The starting design was a helical minibinder of 90 residues, set against several strands and loops of a BIG2 domain-containing protein from Bifidobacterium. All structures and effects on binding here were computed, not measured.

Target sequence: MTAVAVTAADGNTKPSVVQGATLALKATATHADETTVDVTMQATFSSKDVGVATVDGRTLTAVKAGSARITASYGGATSPDFAVTVTAPSS

Starting design: LVRRIVRAIRNGKANSQEDVRAIVRAIASFSDRDLSRVADAFVARPGIGIQALFMMRDKGYRRAFRILKRKLLRRKDLPPDMRRIVESIQ

Backbone model:
Amino acid sequence: MTAVAVTAADGNTKPSVVQGATLALKATATHADETTVDVTMQATFSSKDVGVATVDGRTLTAVKAGSARITASYGGATSPDFAVTVTAPSS
Amino acid sequence: LVRRIVRAIRNGKANSQEDVRAIVRAIASFSDRDLSRVADAFVARPGIGIQALFMMRDKGYRRAFRILKRKLLRRKDLPPDMRRIVESIQ
Repeated sequence: MTAVAVTAADGNTKPSVVQGATLALKATATHADETTVDVTMQATFSSKDVGVATVDGRTLTAVKAGSARITASYGGATSPDFAVTVTAPSS
Repeated sequence: LVRRIVRAIRNGKANSQEDVRAIVRAIASFSDRDLSRVADAFVARPGIGIQALFMMRDKGYRRAFRILKRKLLRRKDLPPDMRRIVESIQ
């Protein structure tokens, strides 16, 4: 069985992204023998909250302040929700 | 079908990337007039509209893409950061 996880490309598990900015996404797969493999280039990323953040390939675009739930799918497995906080521009 | 899709967009029934993909797939064969009506609904919800643009680009739906992108950019009160995003999608 393969488990999949999503993070920011830098490994941040709780990223905050200002409206208009982008975030590179990373997916990792953990196989039955517990080896962990970077599957970013093979995974399909998706947003459950496209009004807050959209996804194009492996890049998230922050659209409107809020929280967006992002997933990745690889090898028939889908990751848990990965939360990205989108913030409004500050002064 | 057009009315059903427009209503789904306007009433917040299209929230996930899967929802938007289903809509984009359904409208692929629509006339320009019907595409324009759906695009107006996306313009009212520009975050969802941006996701639709990405998908239309990726699927090669150039007619729908052009209609939606143009309508989004014509919206005078579109937030500047959203406008920059839309302008960058080609």

The binder's Asn15 and Ser16, in a loop, met the target's Val50 and Lys48, respectively. Binder Gln17, in helix 2, rested on target Ser46 and hydrogen-bonded to the backbone of Ser47.

On binder helix 4, Ile48, Ile50, Gln51 and Phe54 covered the target's Val50, Thr54 and Asp56, with Gln51 also hydrogen-bonding to the backbone of target Val55. Binder Arg57 formed a salt bridge with target Asp56, while binder Asp58 put a like charge nearby. On helix 6, the binder's Asp81 met target Gln19, its Met82 lay on target Val63, and its Ile85 covered target Gly20 and Thr61. This design was the first reference, the best so far, on which changes were made and against which they were judged.

## Round 1: G47T

G47T, in binder helix 4, made predicted binding far weaker. The glycine had only grazed the target's Val50, Gly51, Thr54 and Val63, and with threonine the binder could not be placed reliably. A side chain that branches next to the backbone may fit poorly here or strain the helix.

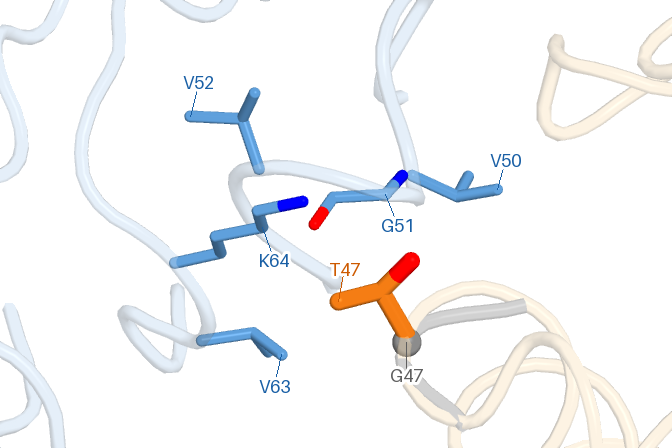
G47T overlaid on the reference pose near target Val50, Gly51 and Val63, with the old side chain gray, the new one orange and target residues blue. Each close-up shows one of several predicted models, with close polar atoms joined by dashes; the discussion ignores those that don't recur across predictions.

## Round 2: Q17M/I48L

The pair Q17M/I48L scored far below the reference. Binder Gln17 had bonded to the backbone of target Ser47, and binder Ile48 had leaned on target Val50. Methionine lacks glutamine's hydrogen-bonding amide, and leucine reshapes a hydrophobic contact. The variant had no dependable pose, and either change could have been responsible.

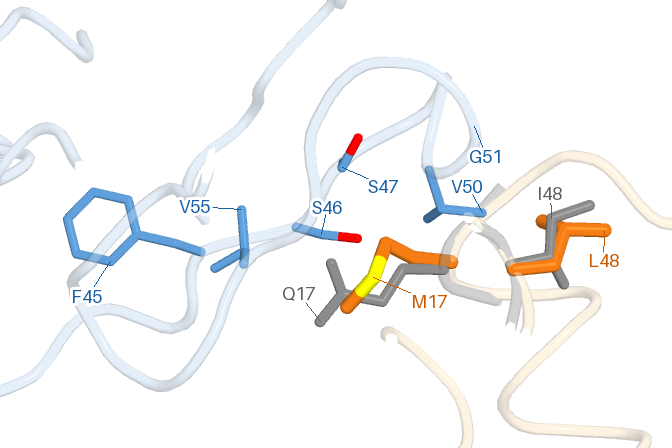
Q17M/I48L on the reference pose, beside target Ser46, Ser47 and Val50.

## Round 3: F54L/M82Y

With F54L/M82Y, spanning helices 4 and 6, the design ranked far worse. Binder Phe54 had covered target Thr54 and Asp56, and binder Met82 had touched target Val63. The new arrangement was too uncertain to interpret. A rigid tyrosine ring may not fit where flexible methionine did, although this round did not separate the changes.

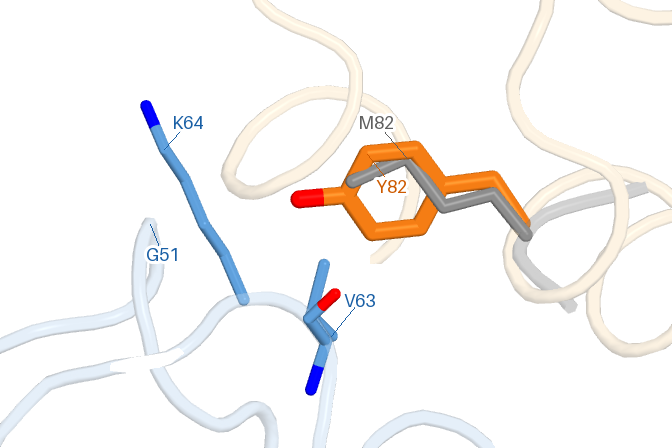
M82Y superimposed on the reference pose, with target Gly51, Val63 and Lys64.

## Round 4: N15L/Q17V

N15L/Q17V heavily underperformed the reference in silico. The original binder residues had made backbone-to-backbone hydrogen bonds with target Val50 and Ser47, and the variant found no convincing placement. Such bonds need no particular side chain, but swapping polar residues for hydrophobic ones may have altered the backbone shape that presented them. Valine also has no amide to offer the target.

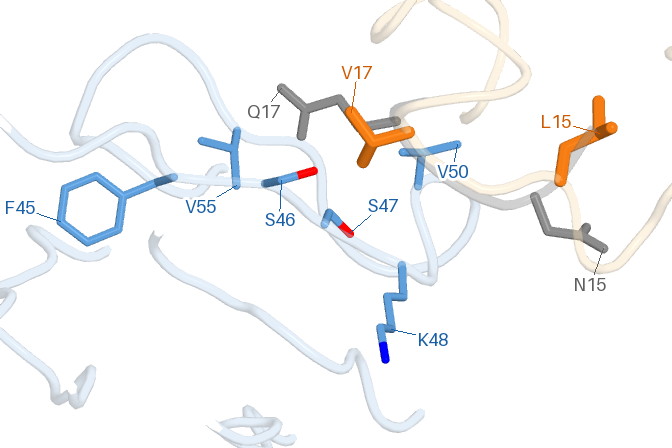
N15L/Q17V on the reference pose, facing target Ser46, Ser47, Lys48 and Val50.

## Round 5: N15L/I50R

Predicted binding was much weaker with N15L/I50R. Binder Asn15 had bonded to target Val50, and binder Ile50 had sat against target Thr54. No trustworthy complex emerged. Burying arginine's charge in place of a compact hydrophobic group could be costly, but the loop change may have mattered as much.

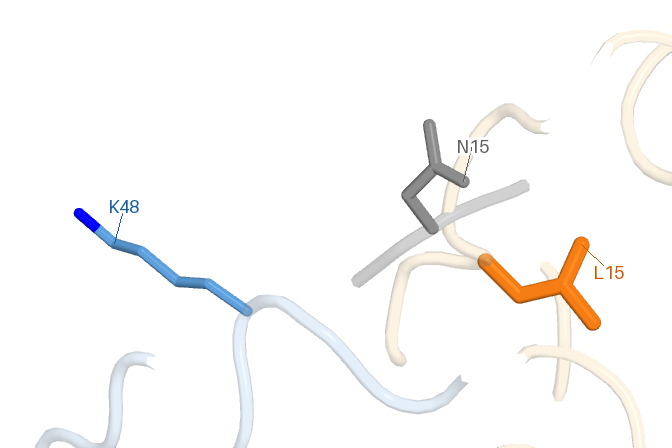
N15L overlaid on the reference pose next to target Lys48.

## Round 6: F54Y

F54Y scored about level with the reference and was not kept. The binder's phenylalanine had contacted target Thr54 and Asp56, whereas tyrosine lay against Val55 and Asp56. The site appeared to accommodate the added hydroxyl without gaining anything from it.

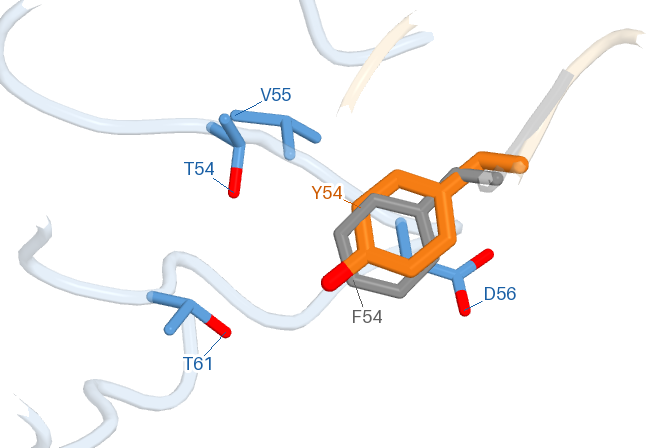
F54Y beside target Thr54, Val55, Asp56 and Thr61.

## Round 7: Q17R/I85R

The design carrying Q17R/I85R ranked far worse. Binder Gln17 had fitted against target Ser46 and Ser47, and binder Ile85 against target Gly20 and Thr61. None of those partners offers a negative charge to balance arginine, which may explain the result, though the uncertain pose left the cause open.

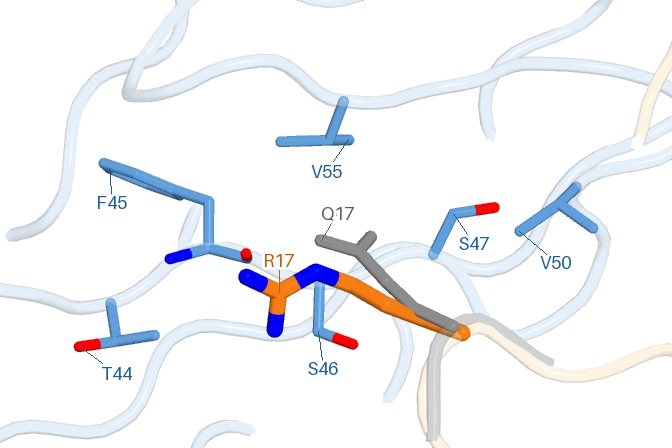
Q17R on the reference pose, near target Phe45, Ser46 and Ser47.

## Round 8: N15H/F54N

N15H/F54N left predicted binding far weaker. The binder could no longer be docked with confidence, so the fate of Asn15's bond to target Val50 was unknown. At binder position 54, a small polar asparagine would probably cover target Thr54 and Asp56 less well than the ring had, but its effect was not isolated.

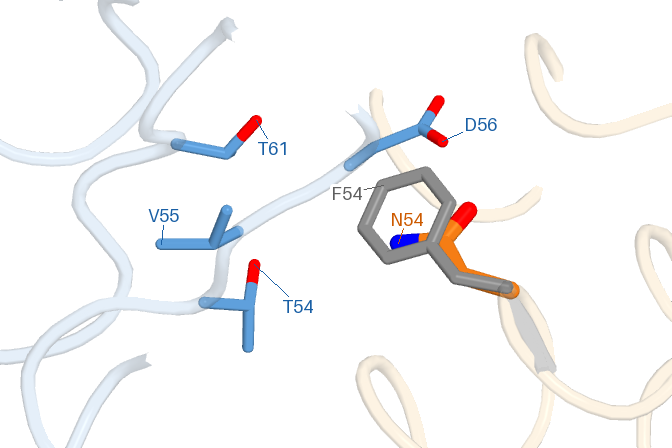
F54N superimposed on the reference pose, with target Thr54, Val55 and Asp56.

## Round 9: G47W

G47W scored below the reference, a plain drop but not a severe one. Where glycine had hardly reached the target, tryptophan lay against its Gly51, Val63 and Lys64. Meanwhile binder Ile50 lost target Thr54, and binder Met82 lost target Val63. The large ring seemed to make its own contacts at the expense of existing packing.

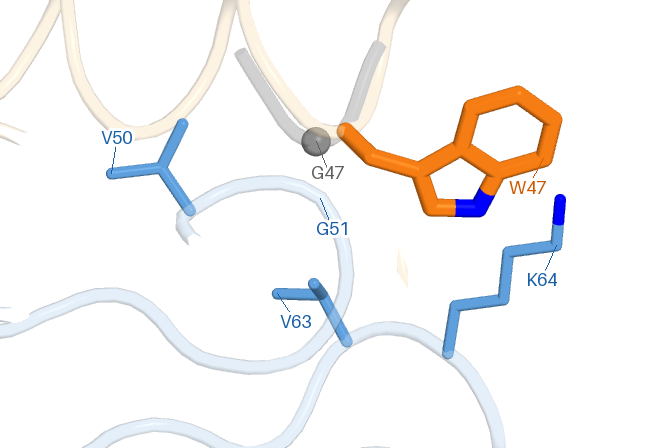
G47W among target Val50, Gly51, Val63 and Lys64.

## Round 10: Q17H

On its own, Q17H underperformed in silico by a wide margin. Histidine packed against target Ser46 and Ser47 and kept the backbone-to-backbone bond, but the hydrogen bond from the binder's side chain to the Ser47 backbone disappeared. A shorter, stiffer ring probably could not put a donor where glutamine's amide had been.

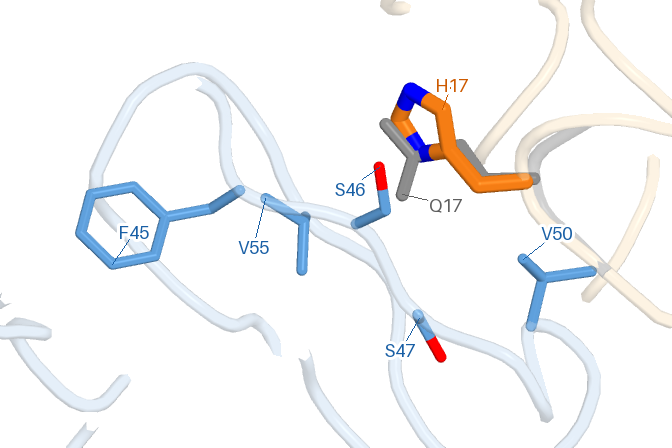
Q17H against target Phe45, Ser46 and Ser47.

## Round 11: Q17A/F54R

Combining Q17A/F54R gave a design that ranked far worse. Alanine removed the binder side chain that had reached target Ser47, and arginine replaced the ring over target Thr54 and Asp56. Arginine could in principle pair with that aspartate, but no reliable pose supported this, and the loss could not be assigned to either change.

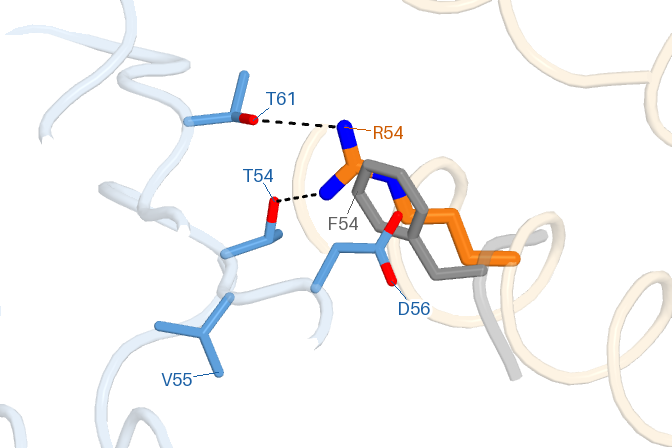
F54R near target Thr54, Val55 and Asp56.

## Round 12: Q17S

Predicted binding became far weaker with Q17S, and the binder's position was left unresolved. Serine can form hydrogen bonds, but it is probably too short to lie over target Ser46 and reach Ser47 as glutamine had. Polarity alone did not appear to be enough.

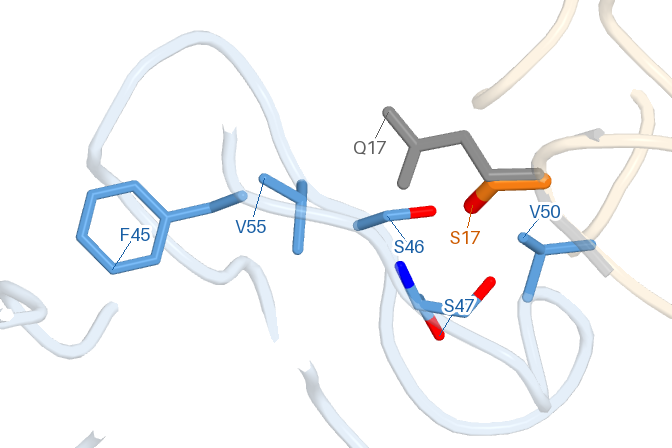
Q17S on the reference pose, beside target Phe45, Ser46 and Ser47.

## Round 13: D81H

D81H, in helix 6, outperformed the reference in silico and took its place. The binder's aspartate had touched and hydrogen-bonded to target Gln19. Histidine gave up that bond but stayed against Gln19, extended onto target Gly20 and Val63, and hydrogen-bonded to the Val63 backbone. A largely neutral ring that both packs and bonds may suit this uncharged patch better than a carboxylate.

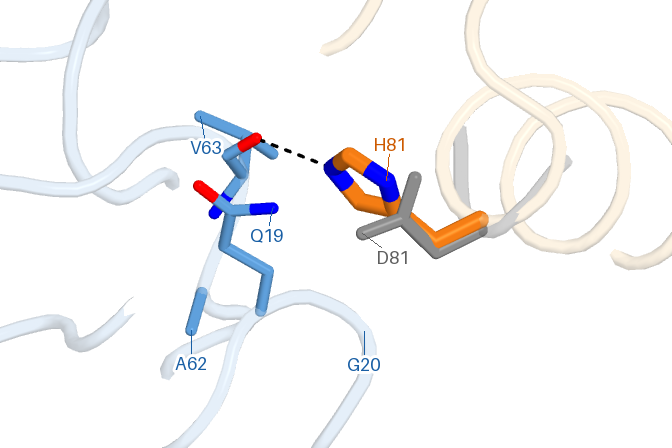
D81H with target Gln19, Gly20, Ala62 and Val63.

## Round 14: F54L/M82I

Added on top of D81H, F54L/M82I scored above the reference and was carried forward. Binder Leu54 kept the contact with target Asp56 but not Thr54. Binder Ile82 only brushed target Val63, where methionine had packed, and binder His81 stopped packing there while retaining its hydrogen bond.

These sparser contacts did not explain the gain, and neither change was tested alone. Because F54L was also in round 3, the contrast suggested that the residue at binder position 82 mattered, although His81 was present only this time.

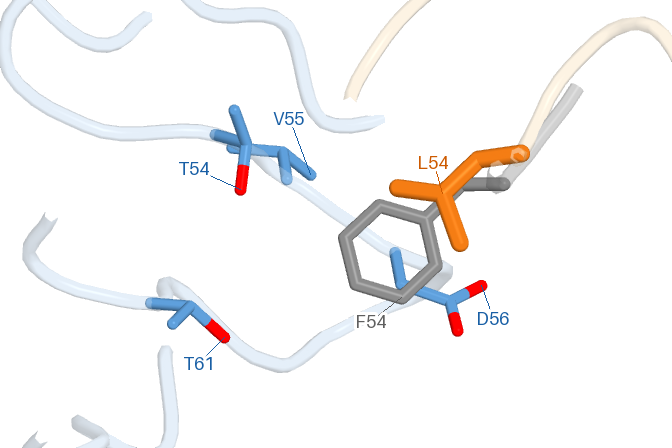
F54L next to target Thr54, Val55, Asp56 and Thr61.

## Round 15: Q17E

Q17E ranked far worse than the updated reference. Like glutamine, the binder's glutamate rested on target Ser46 and was modelled with the same hydrogen bonds to Ser47, so the contacts did not account for the drop. Charge is a plausible cause: a carboxylate is costly to shield from water and cannot donate a hydrogen bond as an amide does.

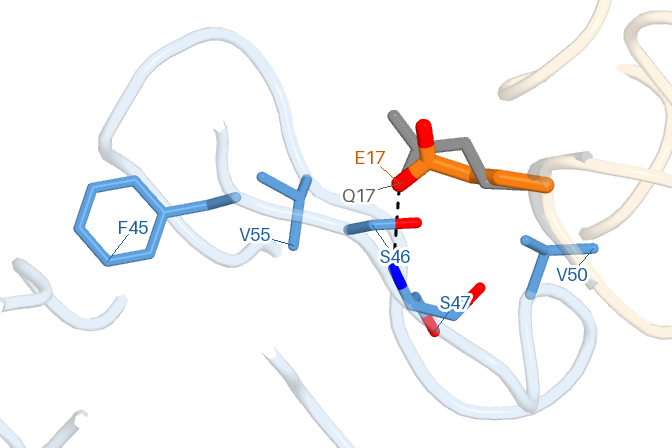
Q17E facing target Phe45, Ser46 and Ser47.

## Round 16: S16E

Predicted binding was essentially unchanged by S16E, and the reference stayed as it was. Serine and glutamate at this binder loop position both lay against target Lys48. No salt bridge appeared despite the opposite charges, perhaps because both groups were well solvated.

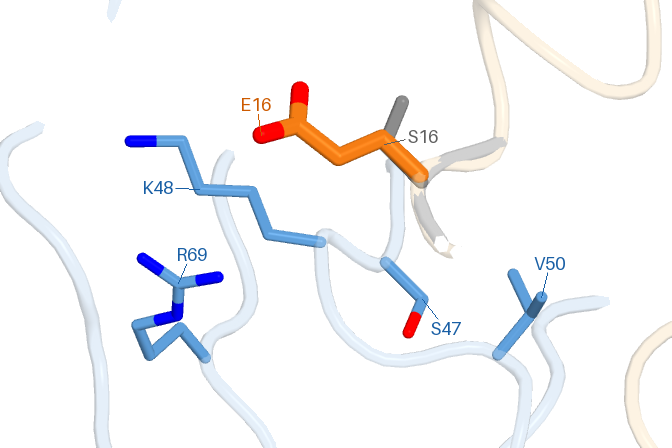
S16E near target Ser47, Lys48, Val50 and Arg69.

## The resulting design and what the target wants

The best design carried F54L/D81H/M82I. It ranked far better than the starting design, and its interface was predicted with confidence.

Final design: LVRRIVRAIRNGKANSQEDVRAIVRAIASFSDRDLSRVADAFVARPGIGIQALLMMRDKGYRRAFRILKRKLLRRKDLPPHIRRIVESIQ

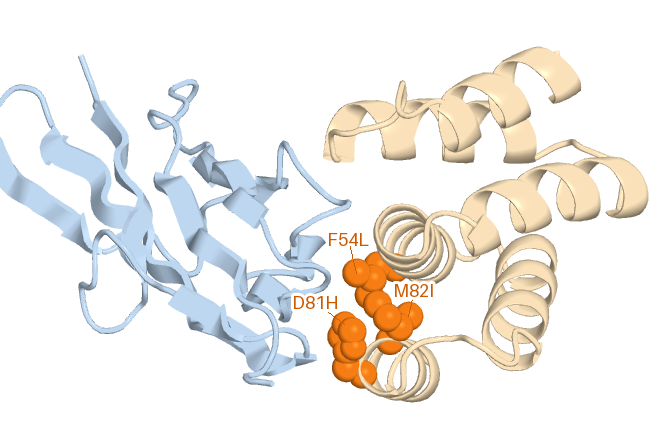
The whole final complex, with the target pale blue, the binder pale orange and the F54L/D81H/M82I side chains as orange spheres.

The predictions favor a binder that hydrogen-bonds to the target's exposed backbone at Ser47, Val50, Val55 and Val63, here through binder Gln17, Asn15, Gln51 and His81, respectively. Glutamine at binder position 17 was the clearest preference, since histidine, serine and glutamate each greatly weakened predicted binding. At binder position 81, histidine was preferred to aspartate.

Around these bonds, the favored design kept hydrophobic packing from binder Ile48, Ile50 and Ile85, and the salt bridge from binder Arg57 to target Asp56, though none of these was probed alone. Binder position 54 accepted phenylalanine or tyrosine, and the best result came with leucine there and isoleucine at 82. The predictions argue for keeping binder Gly47 over threonine or tryptophan. Less firmly, because the evidence came from paired changes, they discourage replacing binder Asn15 or giving the binder arginine at 50, 54 or 85, asparagine at 54, or tyrosine at 82.